Side-chain edits in a nanobody designed against a Parcubacteria NifU-like protein

The binder covers a surface of helices and connecting loops on a NifU-like protein from the Parcubacteria group, where leucines and a methionine lie among charged side chains and exposed backbone. All structures, and the direction of every change in binding, come from computation and have not been checked by experiment.

Target sequence: MNIYAQNILNHYQCPRHRGEMPAADASGRELNRSCGDEMTVYVKIKDGLVSAISFTGKGCAISTAAISILSEELIGLSKNEILKMDIDDIRKLLGIEISWRREKCALIGLRALQGALRSLGSDKL

Starting binder, a 115-residue nanobody (VHH): QVQLVESGGALVQPGGSLRLSCAASGFSVRGQLTRWYRQAPGKEREWVAGMFRSGILTSYEDSVKGRFTISRDDARNTVYLQMNSLKPEDTAVYYCNVDYDEHYWGQGTQVTVSS

Here is the predicted structure of the unmutated complex.
């Protein structure tokens, strides 16, 4: 098993920061109706920067590994830095090709996170 | 002691290239958010580019995307900014920033793109 597949499996089996977040500053929820995947992502903000990320929900290995990796990777980033992210960033982080059929699955956590960040006050760009 | 030292700023002609360096000491840049900012005279400091914790992902301000490239050499404990196709609007003092346990800043290096 190559190092990327091992990393995905590790994050799927032992997800980082899975759990609800009491007193979160924002949350976002995404549902992929095609496969039934659902994720809610919670965030805390300190001094305009993301200080904590957690998530709940049901996902496949790719969707779970992606948000698990993001929950560690994105601490300290601004809203604007995260809002610029897309599927190519997920491909790079996972180290695998993601077919167009799997793109929504791979993105569900990132989209939930971006939705949470957009819901914060006057935080348009 | 924690220290960031920028270097590589110079006077260049429009269309030219420069590579800025940010040497870190007292801590490792591996695993840290690293960013470049710039400040033109009479303007606020603005974000230019960032490299995420893993070193896999990068992000750029729109006006520099495609022209500037941030990189990190963990073995040399140094962050770089490759600047190509320079424009007079890029004239500024460039600052390295690392978010370790607090925000650390270098002293800045002057980049001037000739008029």
């Amino acid at each position: 098993m190559n190092i990327y597949a091992q990393n995905i499996l590790n994050h799927y089996q032992c997800p980082r920061h899975r759990g609800e977040m009491p007193a979160a500053d924002a949350s976002g929820r995404e549902l992929n109706r095609s496969c039934g995947d659902e994720m809610t992502v919670y965030v805390k903000i300190k001094d305009g920067l993301v200080s904590a990320i957690s998530f709940t929900g049901k996902g496949c290995a790719i969707s779970t590994a992606a948000i698990s990796i993001l929950s560690e990777e994105l601490i300290g980033l601004s809203k604007n830095e995260i809002l610029k992210m897309d599927i190519d960033d997920i491909r790079k982080l996972l180290g695998i090709e993601i077919s167009w059929r799997r793109e929504k699955c791979a993105l569900i956590g990132l989209r939930a996170l971006q939705g949470a960040l957009r819901s914060l006050g006057s935080d348009k760009l | 002691q924690v220290q960031l030292v920028e270097s590589g700023g110079a006077l260049v002609q429009p269309g030219g290239s420069l590579r800025l360096s940010c040497a870190a000491s007292g801590f490792s840049v591996r695993g840290q958010l690293t960013r470049w900012y710039r400040q033109a005279p009479g303007k606020e400091r603005e974000w230019v580019a960032g490299m995420f914790r893993s070193g896999i992902l990068t992000s750029y301000e729109d006006s520099v995307k495609g022209r500037f490239t941030i990189s990190r050499d963990d073995a040399r404990n140094t962050v770089y900014l490759q600047m190509n196709s320079l424009k007079p609007e890029d004239t500024a003092v460039y600052y390295c920033n690392v978010d370790y346990d607090e925000h650390y800043w270098g002293q800045g290096t002057q980049v001037t793109v000739s008029s």

Numbering is sequential along each chain and follows no antibody scheme. Each step makes one edit to the parent, the best design so far, and is compared with it.

Step 1 is F52I in CDR2, where the binder's Phe52 rests against target Glu73, Leu74, Leu77 and Met85. Predicted affinity decreases, and the parent stays. Ile52 reaches only Glu73 and Leu77, suggesting that a smaller, branched side chain covers this largely nonpolar patch less fully than the ring.

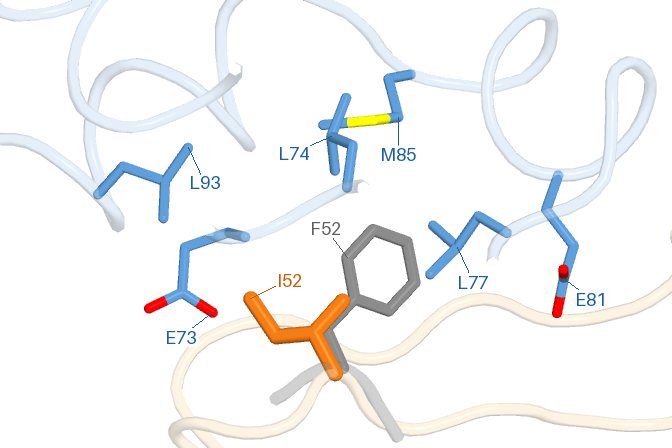
F52I, with the old side chain in gray, the new one in orange and target residues, including Glu73, Leu74, Leu77 and Met85, in blue. Only one of the repeated predictions is pictured each time, with dashes for its possible hydrogen bonds; the text follows the consensus of the predictions, so the two can differ.

Step 2, R35H, replaces a CDR1 arginine that hydrogen-bonds to the backbone of target Gly76 and forms a salt bridge with target Glu81. The variant ranks far worse and is discarded. No reliable binding geometry emerges. Histidine, shorter and mostly neutral, probably cannot supply either interaction.

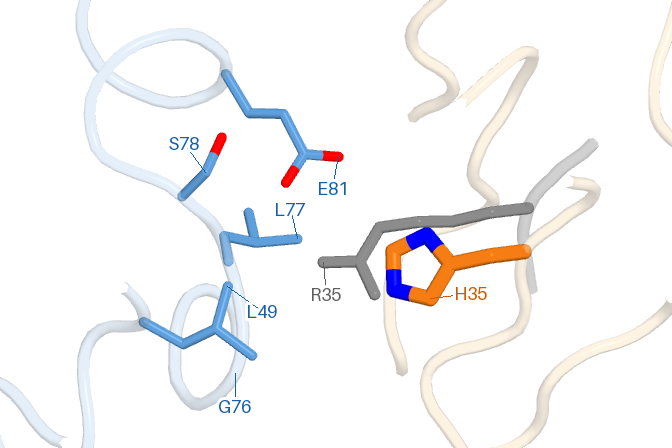
R35H beside target Gly76, Leu77 and Glu81.

Step 3, F52P, removes the binder's ring from target Glu73, Leu74, Leu77 and Met85. The edit is predicted to be severely damaging and is dropped. The complex cannot be modelled with confidence. Besides giving up the aromatic surface, proline may distort the CDR2 backbone.

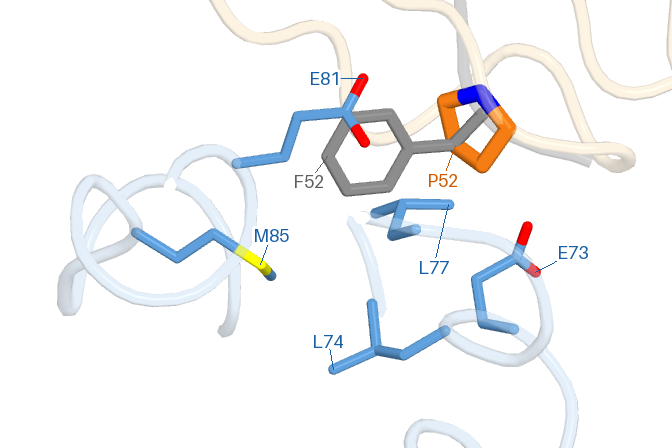
F52P among target Glu73, Leu74, Leu77 and Met85.

Step 4, F52K, offers lysine to the same target patch in place of phenylalanine. It ranks worse, so the binder keeps Phe52. Lys52 contacts only target Glu73 and Leu77. Binder Arg35 also loses its bonds to target Gly76 and Glu81, and binder Asp62 its salt bridge to target Lys84. A flexible, charged chain here seems to unsettle other parts of the interface.

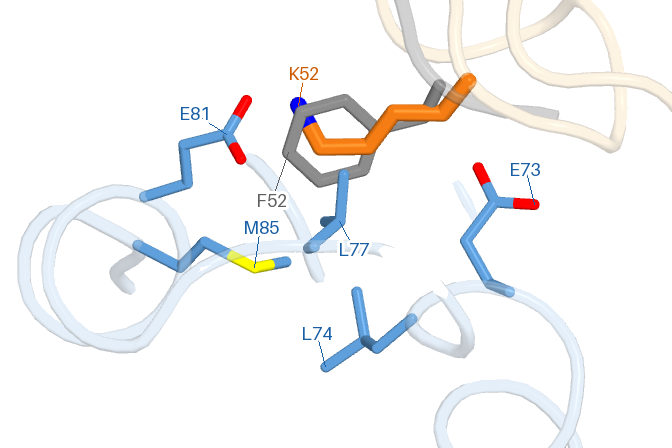
F52K with target Glu73, Leu74, Leu77, Glu81 and Met85.

Step 5 makes I56E in CDR2, where isoleucine lies against target Lys92. Predicted affinity decreases sharply, and the edit is rejected. The binder has no dependable placement. Although glutamate could in principle pair with lysine, the useful contact is probably with the hydrocarbon stem of Lys92, which suits a nonpolar partner.

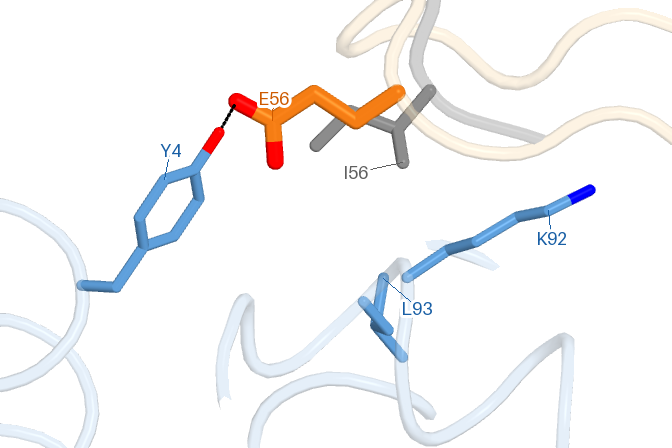
I56E near target Lys92 and Leu93.

Step 6, L33N, changes a CDR1 leucine that touches target Gly76 and Leu77. Predicted affinity increases, and this design becomes the parent. Asn33 hydrogen-bonds to the backbone of target Ile75. The exposed backbone of this loop is apparently better served by a small amide than by nonpolar contact alone.

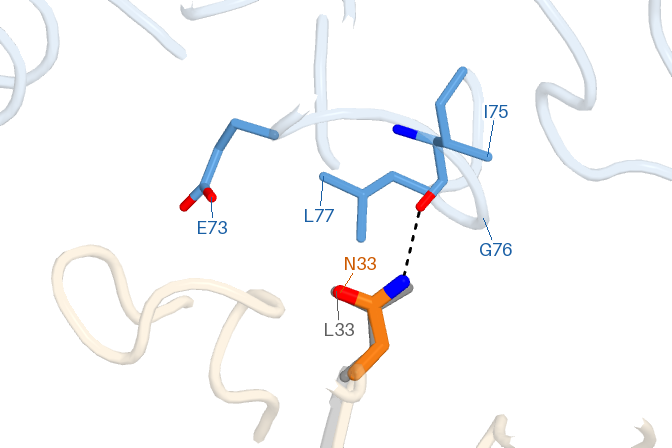
L33N beside target Ile75, Gly76 and Leu77.

In step 7, L57D alters the CDR2 leucine seated against target Asp89, Lys92 and Leu93. The design ranks far worse and is set aside. No trustworthy complex is obtained. Aspartate would remove nonpolar contact and bring a negative charge close to Asp89, and either could contribute.

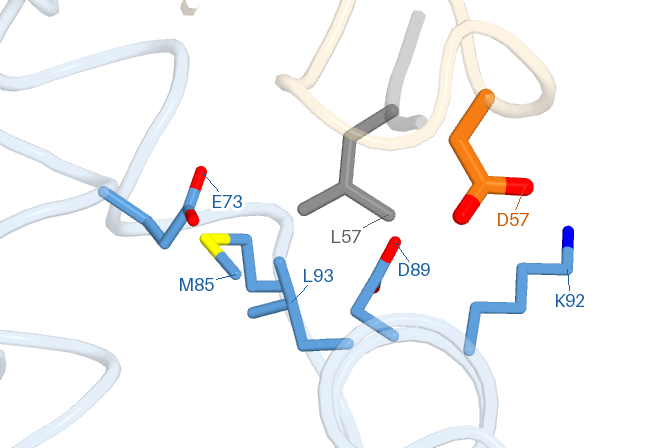
L57D with target Asp89, Lys92 and Leu93.

Step 8 is D99Y in CDR3, whose aspartate only grazes target Gly76. The edit is predicted to be advantageous and joins L33N in the parent. Tyr99 hydrogen-bonds to target Asp47 and leans on target Leu49. It likely helps by extending the interface, with a ring suited to leucine and a hydroxyl suited to aspartate.

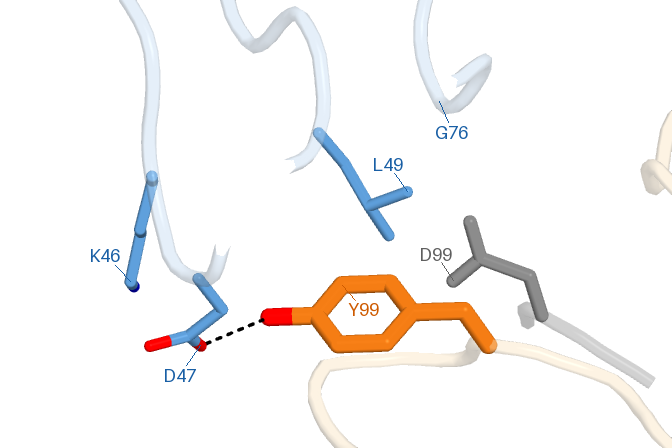
D99Y near target Asp47, Leu49 and Gly76.

Step 9, Y99K, exchanges that tyrosine, with its contacts to target Asp47 and Leu49, for lysine. A large decrease in predicted affinity follows, and Tyr99 stays. Lys99 still touches Leu49 but makes no bond to Asp47, and binder Arg53 loses its hydrogen bond to the backbone of target Ile75. An opposite charge seems a poor substitute for a rigid, well-placed donor.

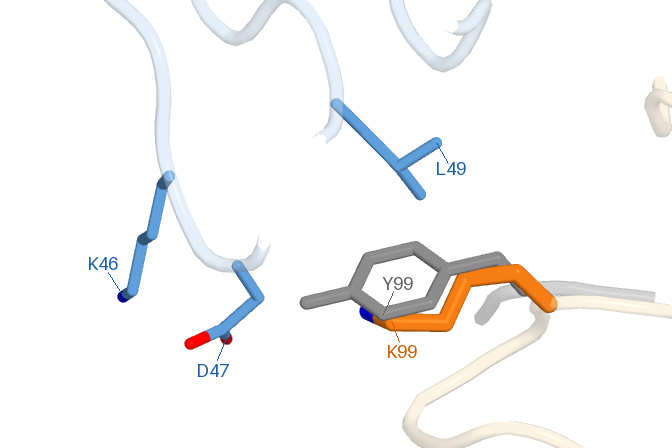
Y99K beside target Lys46, Asp47 and Leu49.

Step 10, H103N, concerns a CDR3 histidine in marginal contact with target Leu49. The variant ranks worse and is not kept. Asn103 has no persistent target contact, while binder Arg53 loses its contact with target Glu73 and its bond to the Ile75 backbone. Histidine may support the binding loops indirectly, though the contacts do not show how.

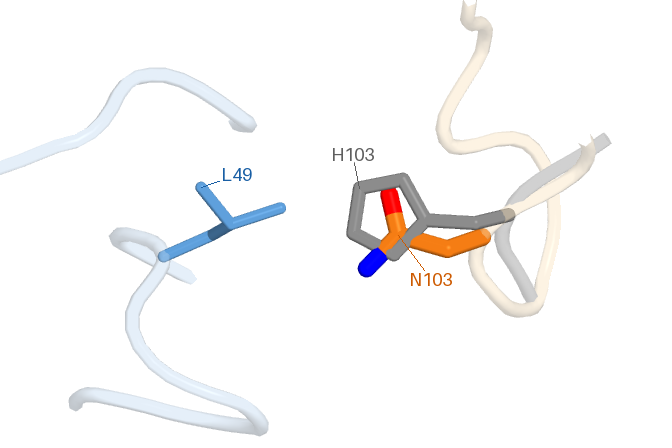
H103N and target Leu49.

Step 11 makes I56V, at a point when binder Ile56 touches both target Lys92 and Leu93. The edit is predicted to be tolerated, with essentially no change in rank, and the parent retains isoleucine. Val56 keeps both contacts, so nonpolar character appears to matter more here than one extra carbon.

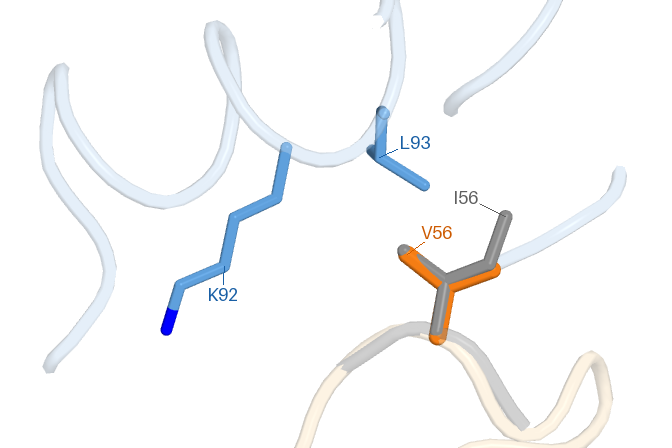
I56V beside target Lys92 and Leu93.

Step 12, N33T, replaces the asparagine that bonds to the backbone of target Ile75 and, in this parent, also touches target Leu77. It is predicted to be strongly damaging and is discarded. Thr33 only brushes Ile75, Gly76 and Leu77. Binder Arg53 trades its target Glu73 and Ile75 contacts for a bond to the Glu72 backbone, and binder Trp47 leaves target Lys84. Threonine's hydroxyl probably cannot reach as far as the amide.

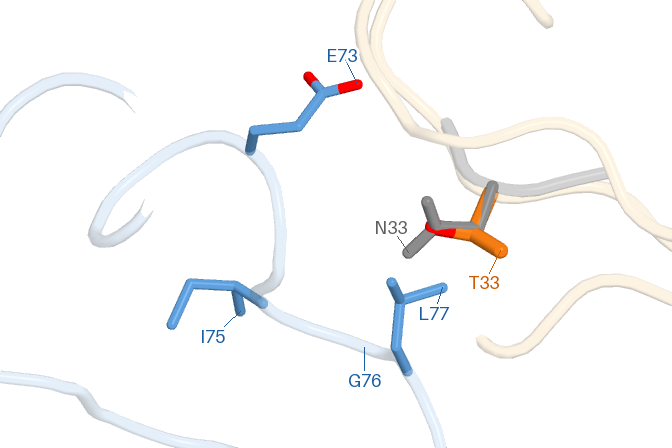
N33T with target Ile75, Gly76 and Leu77.

Step 13, F52Y, adds a hydroxyl to the ring lying on target Glu73, Leu74, Leu77 and Met85. Predicted affinity decreases, leaving the parent unchanged. Tyr52 keeps Leu77 and Met85 but gives up Glu73 and Leu74, instead touching and hydrogen-bonding to target Glu81. Binder Arg35 and Trp47 gain packing against Glu81, binder Leu57 swaps target Lys92 for Glu73, and binder Asn33 loses Leu77. The new bond seems not to repay this rearrangement.

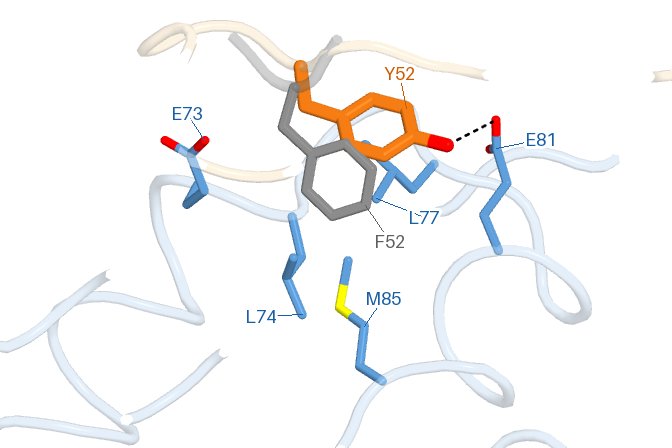
F52Y among target Glu73, Leu74, Leu77, Glu81 and Met85.

Step 14 is L57Q, at the leucine that meets target Asp89, Lys92 and Leu93. The result ranks far worse and is dropped. Its binding geometry is uncertain. Since neutral glutamine fares as aspartate did, polarity at this position is a likelier problem than charge alone.

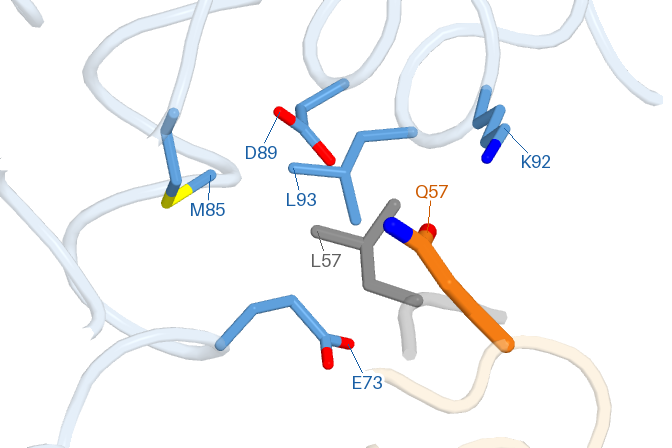
L57Q near target Asp89, Lys92 and Leu93.

Step 15, L57V, shortens the same leucine facing target Asp89, Lys92 and Leu93. The design ranks better and becomes the parent. Val57 holds Asp89 and Leu93 but no longer touches Lys92. A compact nonpolar side chain may fit with less strain, although the contacts alone do not explain the gain.

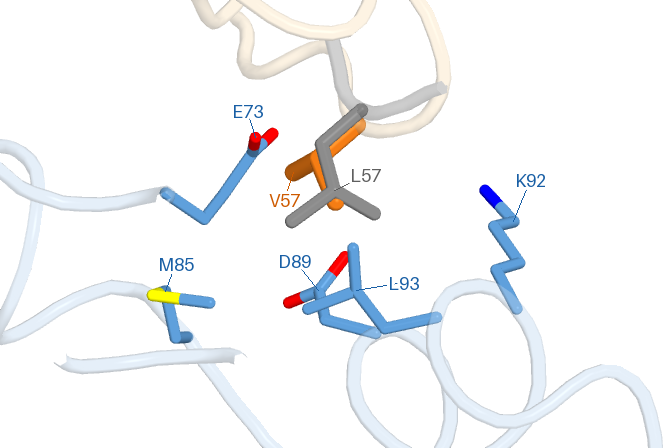
L57V near target Asp89, Lys92 and Leu93.

Step 16, N33Y, puts tyrosine where asparagine engages the target's Ile75 backbone and Leu77. Predicted affinity decreases greatly, and Asn33 remains. Tyr33 touches Leu77 but lacks the hydrogen bond. Together with the leucine and threonine variants, this suggests that the site needs a polar group at just the asparagine's reach.

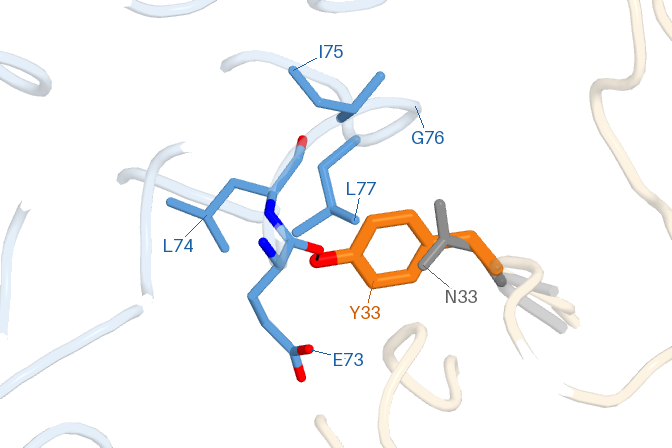
N33Y beside target Ile75, Gly76 and Leu77.

Step 17, S54K, changes a CDR2 serine that hydrogen-bonds to target Glu73 through both backbone and side chain. The edit is predicted to be highly damaging and is rejected. The binder shifts, and Lys54 makes only glancing contact with target Asn7 and Glu73. Binder His103 gains contact with target Leu49, but binder Arg53 loses its packing against target Ile75, as does binder Ile56 against target Lys92 and Leu93. Lysine is probably too long to reproduce serine's close grip on the carboxylate.

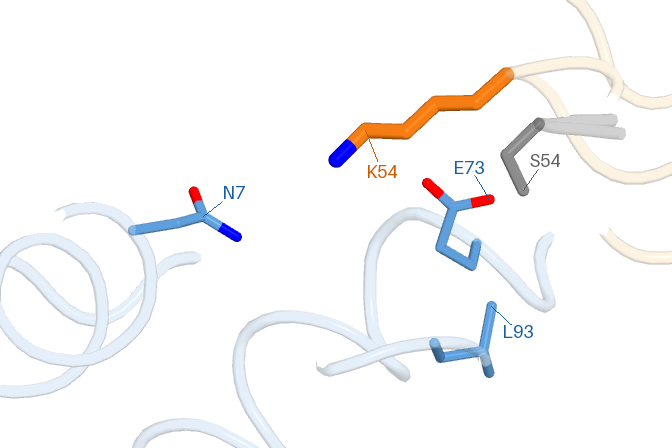
S54K with target Asn7, Glu73 and Leu93.

The best design carries L33N, L57V and D99Y. It ranks far better than the start, and its interface is predicted with confidence.

Final sequence: QVQLVESGGALVQPGGSLRLSCAASGFSVRGQNTRWYRQAPGKEREWVAGMFRSGIVTSYEDSVKGRFTISRDDARNTVYLQMNSLKPEDTAVYYCNVYYDEHYWGQGTQVTVSS

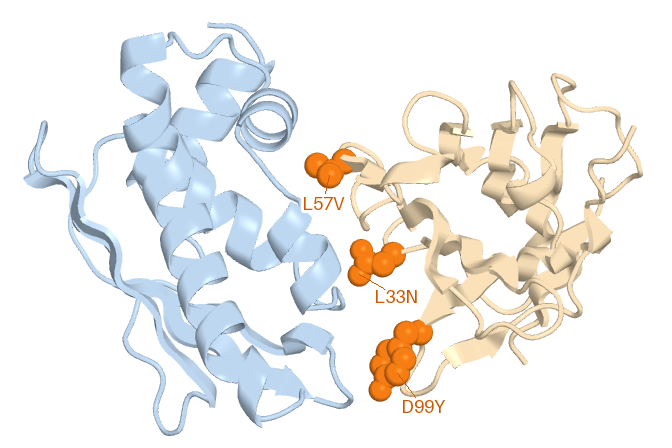
The final complex, with the target in pale blue, the binder in pale orange and the side chains from L33N, L57V and D99Y as orange spheres.

Against this target, the predictions favor a nonpolar CDR2 core surrounded by closely fitted polar contacts. Binder Phe52 covers target Glu73, Leu74, Leu77 and Met85, and outranks every replacement tried. Isoleucine or valine at binder position 56, and valine in preference to leucine at 57, suit the helix bearing target Leu93. Around this core, binder Asn33 and Arg53 bond to the target's Ile75 backbone, Arg35 to its Gly76 backbone and Glu81, and Ser54 to its Glu73, while Tyr99 adds its Asp47 and Leu49. Binder His103 is favored over asparagine despite little direct contact. Framework residues Trp47, Tyr60 and Asp62 engage target Lys84, though these, like Arg53, are untested by edits. The predictions disfavor polar side chains at binder positions 56 and 57, proline at 52, replacements that forfeit the hydrogen bonds at 33 and 35, and lysine at 54 or 99, even with an acidic target residue close by.